Mutating a minibinder against an EF-hand domain-containing protein

The target is an EF-hand domain-containing protein from candidate division MSBL1.

Target sequence, possibly a single domain: MGESEDQKRRKQEIIGKYHNKKMKEALEPLFQKFQKWKDGEVSHYELSDSIHECHKEMQRIYSIFNSSREFLMKLVEADDDMPFDRNGNRTD

Starting binder: PTFMERAENLQKELEESGVSEDDKETIRRAIGELKEVIEKFDNGEGEPSDLLDKANMLQDVLMSLGQNYSDVPIRIFKFAQDVAQEIYRRMN

Co-folded model of the target and the binder:
Amino acid sequence: MGESEDQKRRKQEIIGKYHNKKMKEALEPLFQKFQKWKDGEVSHYELSDSIHECHKEMQRIYSIFNSSREFLMKLVEADDDMPFDRNGNRTD
Amino acid sequence: PTFMERAENLQKELEESGVSEDDKETIRRAIGELKEVIEKFDNGEGEPSDLLDKANMLQDVLMSLGQNYSDVPIRIFKFAQDVAQEIYRRMN
């Protein structure tokens, strides 16, 4: 049984939310580091390292999100913070 | 549960799963390497970057083996993600 265009569109929307979630997780530690640098608690050397680490994390996110829609929906289903099953139906 | 407890439970699930024996051997080796670094980290030894590297390696192994896995490999991938995310957060 084939996947309908509406099912594909719904899954893509959910994957977009999941991508946003992962990107927020990658960016949040860098945001905290910028605040500490502004307050004089962290050197520019440590901040530069954090920028590099964040960039590597975002590259990993990009790589994972090049995966198939089917794989990504299974990851969504396994994520406790995402209220969707692998078929795109809400679980909350 | 601790990372070590989750890893041990997932190893049991892997061995009982319908995953091919060749794939089980590959995943088993990668989980074993991650467990070694988790143990060192829990004992106050080792580098956080080593733990992050092994968690990312487990993710890469699972990505290379295919995307139509049953639930057990997906849960192992998610576990590796959780380890990597926690360490990434701590390193930054």
């Amino acid at each position: 049984m084939g996947e309908s265009e509406d099912q594909k569109r719904r899954k893509q929307e959910i994957i977009g939310k999941y991508h946003n979630k992962k990107m927020k997780e990658a960016l949040e530690p860098l945001f905290q580091k910028f605040q500490k640098w502004k307050d004089g608690e962290v050197s520019h050397y440590e901040l530069s390292d954090s920028i590099h680490e964040c960039h590597k994390e975002m590259q990993r996110i990009y790589s994972i999100f090049n995966s198939s829609r089917e794989f990504l929906m299974k990851l969504v289903e396994a994520d406790d913070d995402m209220p969707f099953d692998r078929n795109g139906n809400r679980t909350d | 549960p601790t990372f070590m407890e989750r890893a041990e439970n997932l190893q049991k699930e892997l061995e009982e799963s319908g995953v091919s024996e060749d794939d089980k051997e590959t995943i088993r080796r990668a989980i074993g390497e991650l467990k070694e670094v988790i143990e060192k980290f829990d004992n106050g030894e080792g580098e956080p970057s080593d733990l992050l590297d092994k968690a990312n390696m487990l993710q890469d192994v699972l990505m290379s083996l295919g995307q139509n896995y049953s639930d057990v490999p997906i849960r192992i991938f998610k576990f590796a993600q959780d380890v990597a995310q926690e360490i990434y957060r701590r390193m930054n």

Every structure and binding effect described here is computed, not measured.

Candidate 1 is Tyr69Thr/Gln85Ser. In the starting binder, the first parent, loop residue Tyr69 hydrogen-bonds through its backbone to target Lys74, and Gln85 in helix 4 rests against target Glu25. With these mutations, the binder is predicted to grip about the same. Thr69 keeps the bond, which needs no particular side chain. Ser85 only grazes target Lys22, but a new hydrogen bond from binder Gln81 to target Tyr18 may compensate. The parent stays.

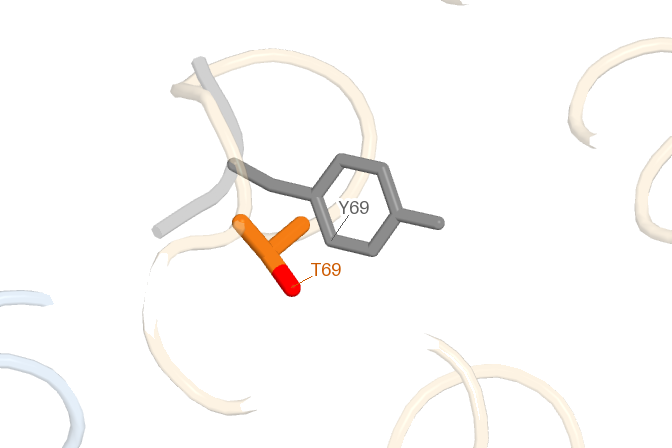
Tyr69Thr, with the old side chain gray and the new one orange; target residues, blue in close-ups, are too distant to appear here. Only one of the repeated predictions is pictured each time, with dashes for its possible hydrogen bonds; the discussion ignores those that don't recur across predictions.

Candidate 2 is Gln59Asn/Lys78Ile. Gln59 in helix 3 brushes target Arg60 and Ile64, while Lys78 in helix 4 lies against target Ala78 and forms a salt bridge with target Asp79. Relative to the parent, predicted affinity is sharply lowered. No reliable bound arrangement emerges, so new contacts cannot be read. Losing the positive charge beside an acidic residue is one possible cause.

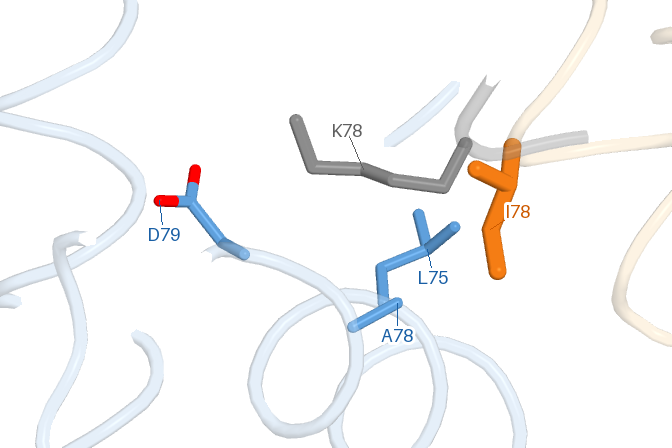
Lys78Ile with target Leu75, Ala78 and Asp79.

Candidate 3 is Phe77Leu/Tyr88Phe, both in helix 4. Phe77 contacts target Ile64, Phe71 and Leu75. Tyr88 hydrogen-bonds to the backbone of target Ala26 and also touches target Pro29, Glu53, Cys54 and Glu57. With this pair, affinity is expected to decrease. Leu77 no longer reaches Ile64, Phe88 loses the hydrogen bond and the Glu57 contact, and binder Asn56 loses its bond to target Arg60. The missing hydroxyl may matter, though neither mutation is tested alone.

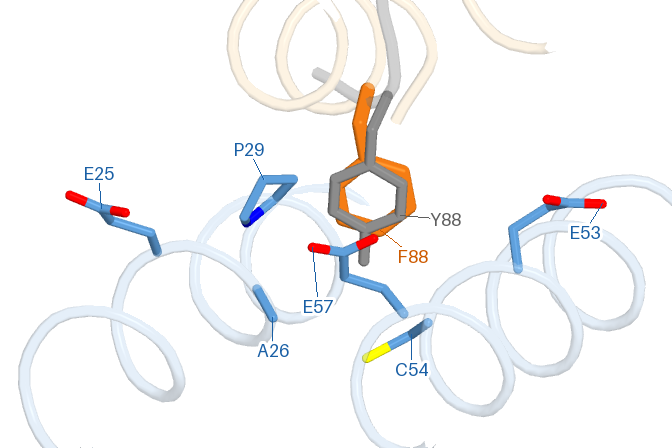
Tyr88Phe with target Ala26, Pro29, Glu53, Cys54 and Glu57.

Candidate 4 is Gln85Glu/Arg89Tyr, in helix 4, where Gln85 meets target Glu25 and Arg89 skims target Pro29. The predicted consequence is preserved binding. Glu85 forms a salt bridge with target Lys22 but sits near the like charge of Glu25. Tyr89 lies against Glu25 and Pro29 and bonds to the Glu25 backbone, while binder Asn92 loses its bond to target Ser50. Gains and losses seem to cancel.

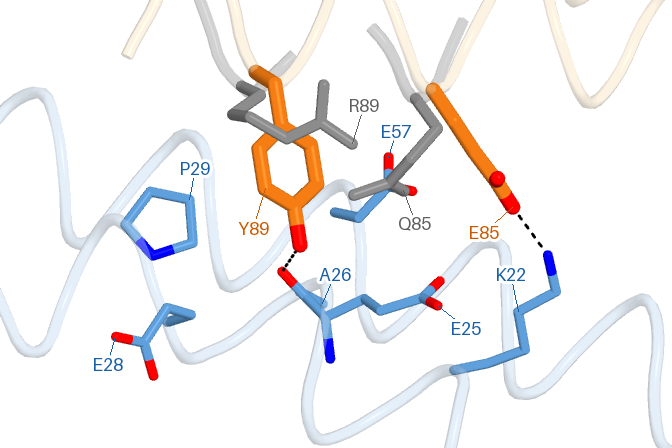
Gln85Glu/Arg89Tyr with target Lys22, Glu25 and Pro29.

Candidate 5 is Met63His/Gln85Tyr. Met63 in helix 3 leans on target Phe71, and Gln85 on target Glu25. This variant is predicted to bind less strongly. His63 trades the Phe71 contact for a hydrogen bond to target Ser67, and Tyr85 still meets Glu25. Since position 85 has tolerated other residues, the likelier cost is replacing greasy methionine with a polar ring.

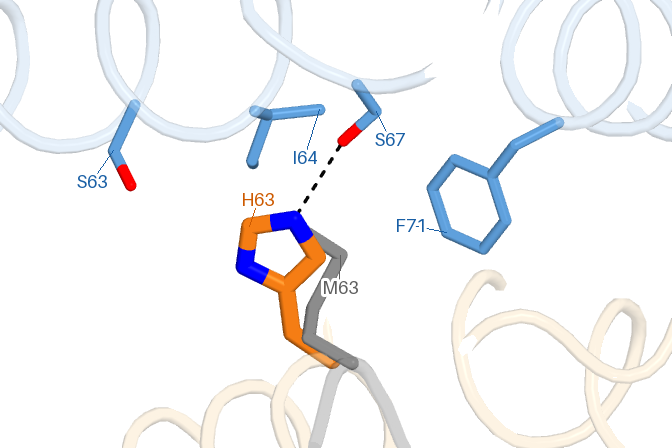
Met63His with target Ser63, Ile64, Ser67 and Phe71.

Candidate 6 is Gln67Lys/Tyr88Arg. Gln67 in helix 3 touches target Ser67 and Phe71 and bonds to the backbone of target Ser68; Tyr88 spans target Ala26 and Glu57. With these mutations, the modelled grip is about the same. Lys67 finds no lasting partner and binder Asn56 and Asn92 lose their hydrogen bonds, but Arg88 forms a salt bridge with Glu57, which may offset those losses.

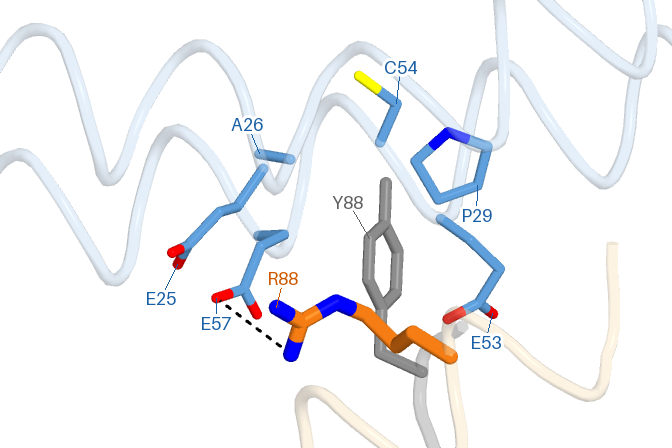
Tyr88Arg with target Ala26, Pro29 and Glu57.

Candidate 7 is Asn56Asp/Tyr88Thr. Asn56 in helix 3 hydrogen-bonds to target Arg60, and Tyr88 covers the patch around target Ala26 and Pro29. Relative to the parent, computed affinity is lowered. Asp56 gains a salt bridge with Arg60 but approaches the negative target Glu57, and Thr88 only just reaches Pro29. Threonine is probably too short for this site, and charge repulsion may add to the cost.

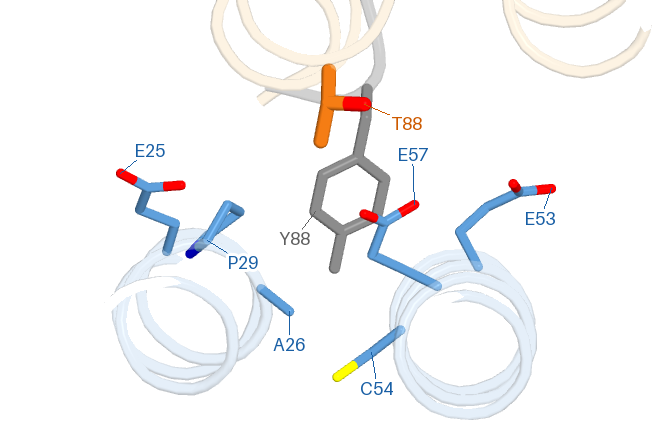
Tyr88Thr with target Ala26, Pro29 and Glu57.

Candidate 8 is Asp71Glu/Lys78Phe. Loop residue Asp71 forms a salt bridge with target Arg86, as Lys78 does with target Asp79. After these changes, affinity is expected to fall steeply. Glu71 keeps its bridge, and Phe78 touches target Ala78 and Asp79 without a charge to pair. A bulky nonpolar ring beside a carboxylate is the likelier problem.

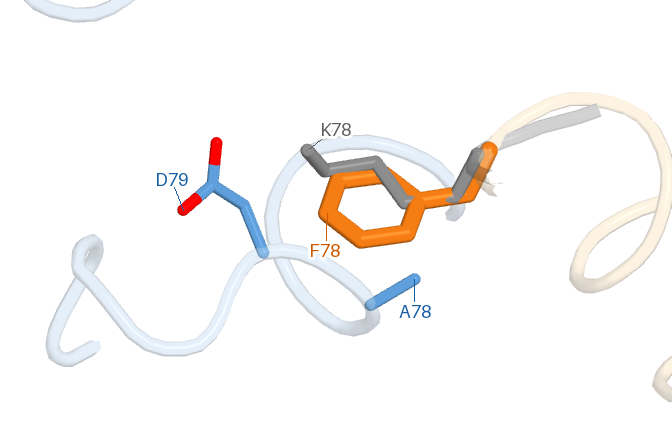
Lys78Phe with target Ala78 and Asp79.

Candidate 9 is Phe77Val/Met91Lys, both in helix 4. Phe77 sits against target Ile64, Phe71 and Leu75, while Met91 has no consistent partner. The predicted consequence is strengthened binding, and this becomes the parent. Lys91 forms a salt bridge with target Glu53. Val77 retains only Leu75, which binder Ile74 now touches too, and binder Tyr88 and Asn92 shed some contacts. The new charge pair plausibly outweighs the lost packing, though the two mutations cannot be separated.

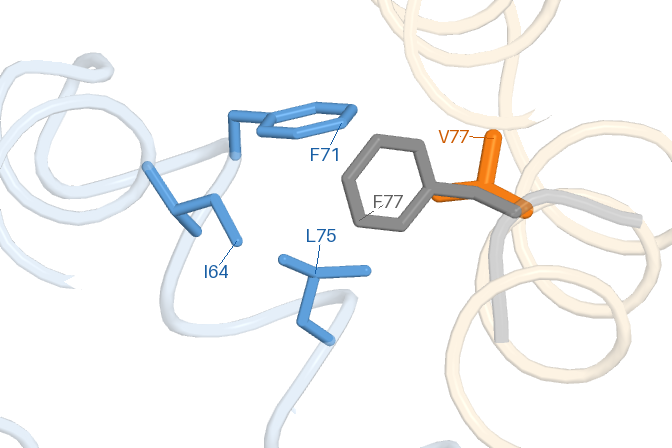
Phe77Val with target Ile64, Phe71 and Leu75.

Candidate 10 is Asn56Tyr/Asn92Gln. Asn56 bonds to target Arg60, and the terminal Asn92 now only grazes target Pro29, Lys33 and Ser50. This variant is predicted to bind about as strongly as the parent, which stays. Tyr56 remains against Arg60 but bonds to target Glu57 instead. Gln92 meets Pro29 and hydrogen-bonds to Ser50 and, through its backbone, Lys33. The contacts do not explain why no gain follows.

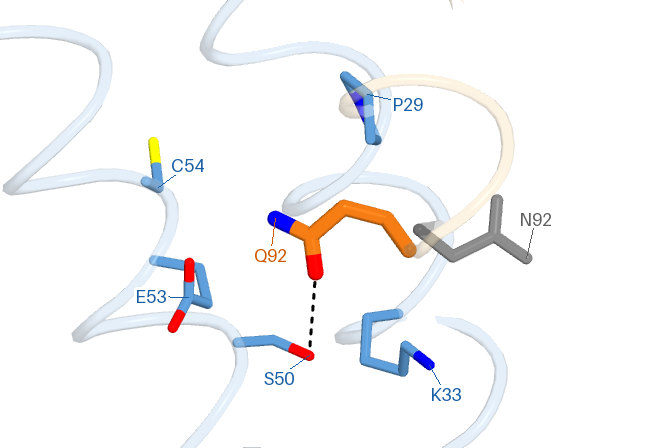
Asn92Gln with target Pro29, Lys33 and Ser50.

Candidate 11 is Gln67Glu/Ser70Glu. Gln67 rests on target Phe71, and loop residue Ser70 hydrogen-bonds to target Lys74 and Arg86. With these mutations, the binder is predicted to grip far worse. Glu67 disengages, while Glu70 contacts target Ser67, Ser68 and Phe71. Binder Met63 leaves target Ile64 and Phe71, suggesting that the added charges disturb the fit over this hydrophobic patch.

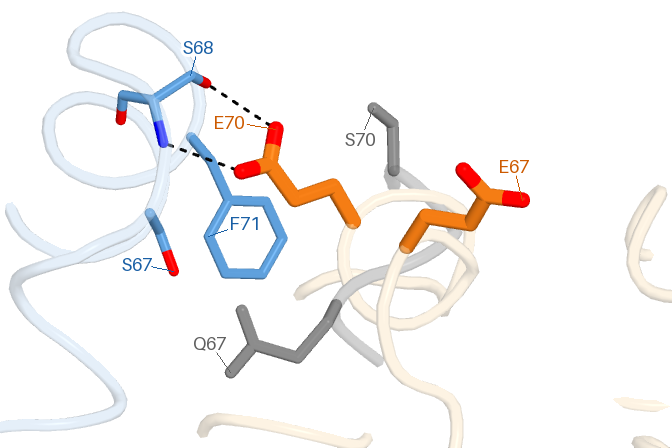
Gln67Glu/Ser70Glu, with the old binder overlaid on the new pose, beside target Ser67, Ser68 and Phe71.

Candidate 12 is Asp71Lys/Ile74Thr. Asp71 pairs with target Arg86 while lying near target Glu77, and Ile74 in helix 4 nestles against target Phe71, Lys74 and Leu75. Relative to the parent, predicted affinity is greatly lowered. Lys71 loses the salt bridge, and Thr74 touches Lys74 and target Ala78 but neither Phe71 nor Leu75. Binder Asn56 and Asp60 also release target Arg60. Both the charge reversal and the smaller, polar threonine could contribute.

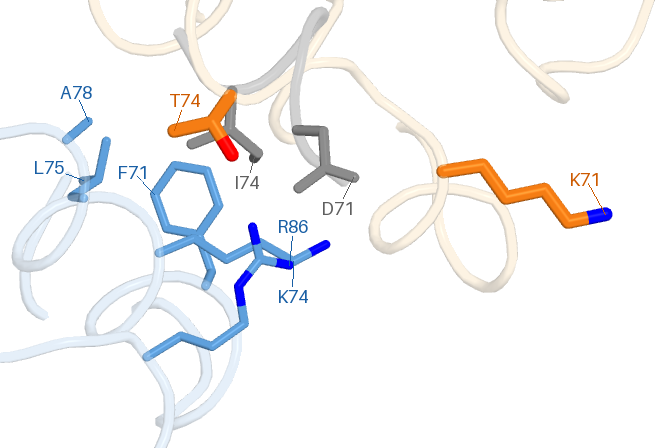
Asp71Lys/Ile74Thr with target Phe71, Lys74, Leu75, Ala78 and Arg86.

Candidate 13 is Asp60Ala/Gln85Leu. Asp60 in helix 3 forms a salt bridge with target Arg60, and Gln85 touches target Glu25. Affinity is expected to stay roughly put. Leu85 keeps the Glu25 contact, Ala60 loses its partner, and the bridge from binder Lys78 to target Asp79 also goes. A new backbone bond from binder Ser70 to target Arg86 may compensate, but neither bridge appears indispensable.

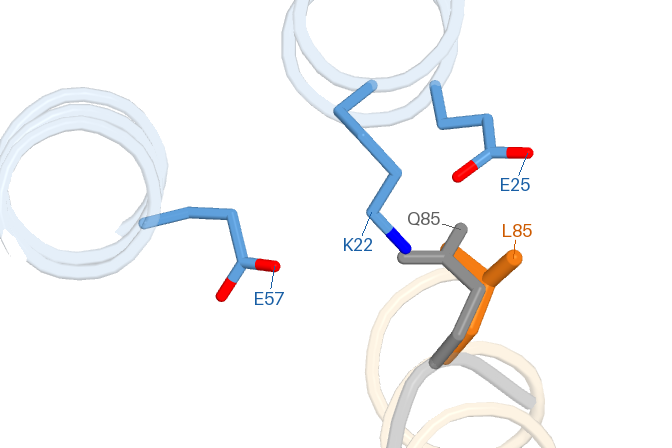
Gln85Leu with target Lys22, Glu25 and Glu57.

Candidate 14 is Gln67Ala/Lys78Met. Gln67 contacts target Phe71, and Lys78 contacts target Ala78 and Asp79. The predicted consequence is much weakened binding. Ala67 merely brushes target Lys74. Met78 lies against target Leu75, Ala78 and Asp79 with no salt bridge, and binder Lys91 loses its bridge to target Glu53. Given candidate 13, the cost may come from accumulated losses or a nonpolar group beside Asp79, more than from one missing bridge.

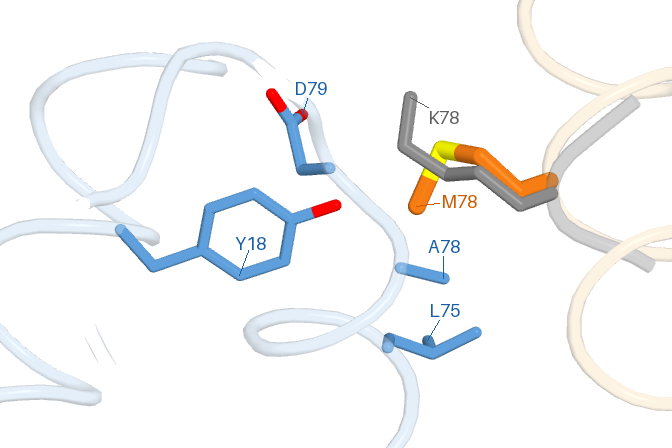
Lys78Met with target Tyr18, Leu75, Ala78 and Asp79.

Candidate 15 is Tyr69Asp/Asn92Gln. The Tyr69 backbone bonds to target Lys74, and Asn92 lightly touches target Pro29, Lys33 and Ser50. This variant is predicted to bind more strongly and becomes the parent. Asp69 has no stable contact, while the longer Gln92 reaches Pro29 and bonds to Ser50 and, by its backbone, Lys33. The same contacts bring no net gain in candidate 10, so Tyr56 may mask their benefit there, or Asp69 may help indirectly here.

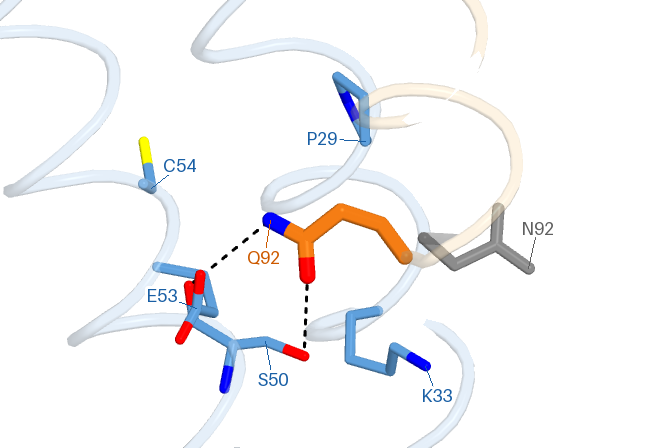
Asn92Gln with target Pro29, Lys33 and Ser50.

Candidate 16 is Gly66Val/Tyr88Lys. Gly66 in helix 3 scarcely meets target Phe71; Tyr88 bonds to target Ala26 and touches target Pro29, Cys54 and Glu57. With these mutations, the modelled grip is far worse. The binder shifts, and Val66 contacts Phe71 as binder Gln67 leaves it. Lys88 pairs with Glu57 but sits near the positive target Arg60. Lost ring packing, repulsion and crowding by valine are all plausible causes.

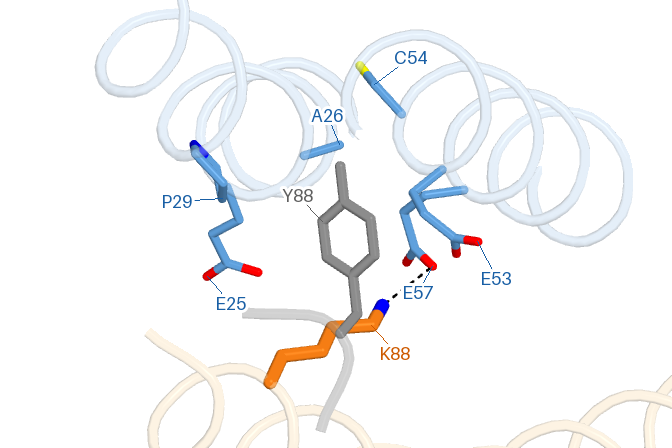
Tyr88Lys with target Ala26, Pro29, Cys54 and Glu57.

Candidate 17 is Gln67Tyr/Gln92Met. Gln67 bonds to target Ser67 and rests on target Phe71, and Gln92 engages target Pro29, Lys33 and Ser50. After these changes, affinity is expected to drop sharply. Tyr67 holds no lasting contact. Met92 keeps its neighbors and adds target Leu30, but loses the hydrogen bond to Ser50. The added nonpolar contact apparently cannot replace what the two glutamines supply.

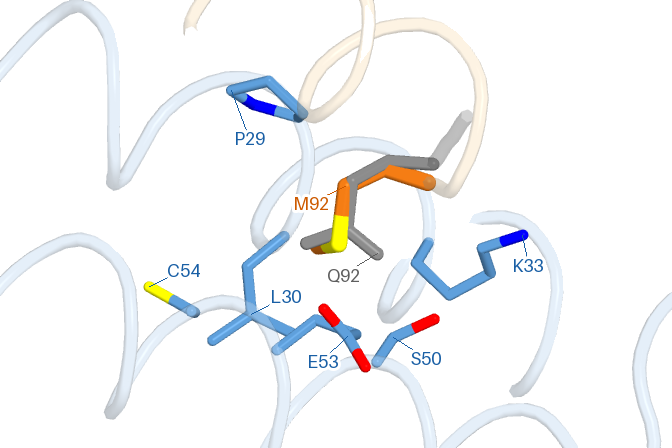
Gln92Met with target Pro29, Leu30, Lys33 and Ser50.

Candidate 18 is Arg29Glu/Tyr88Arg. Arg29 in helix 2 has no regular contact with the target, while Tyr88 meets target Ala26, Pro29, Cys54 and Glu57. The predicted consequence is greatly weakened binding. Glu29 stays unengaged, Arg88 keeps only Glu57, now as a salt bridge, and binder Asn56, Gln67 and Gln92 lose hydrogen bonds. Arg88 is tolerated in candidate 6 despite similar losses, so the difference may lie in the parent or the accompanying mutation.

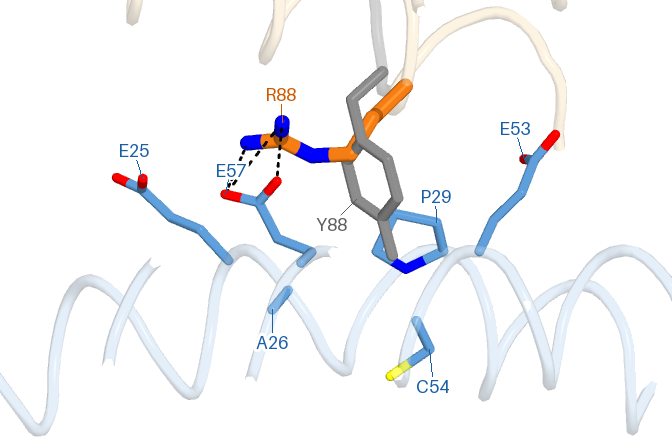
Tyr88Arg with target Ala26, Pro29, Cys54 and Glu57.

The best design is candidate 15, which carries Tyr69Asp/Phe77Val/Met91Lys/Asn92Gln. Its interface is modelled with confidence, and it is predicted to bind far better than the start.

Final binder: PTFMERAENLQKELEESGVSEDDKETIRRAIGELKEVIEKFDNGEGEPSDLLDKANMLQDVLMSLGQNDSDVPIRIVKFAQDVAQEIYRRKQ

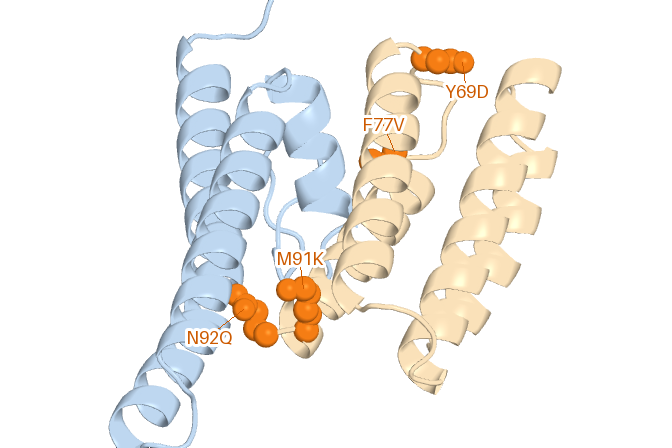
The final complex, with the target pale blue, the binder pale orange and the side chains that differ from the start as orange spheres.

The predictions favor a binder whose helices 3 and 4 cover the target's Ile64, Phe71 and Leu75 with nonpolar side chains, here Met63 and Ile74, with a neutral Gln67 at the edge. Around that patch they favor Lys78 facing target Asp79, Lys91 facing target Glu53, and Gln92 reaching target Ser50. Tyrosine is the safest choice at binder position 88, offering a ring to target Pro29 and a hydroxyl to the backbone of target Ala26. Binder position 85 is permissive, and a small valine suffices at 77.

Because the mutations come in pairs, each preference is an inference. On that basis, the predictions argue against nonpolar residues at binder position 78, polar ones at 63 or 74, acidic residues at 67 and 70 together, and giving up Tyr88 for the sake of a salt bridge.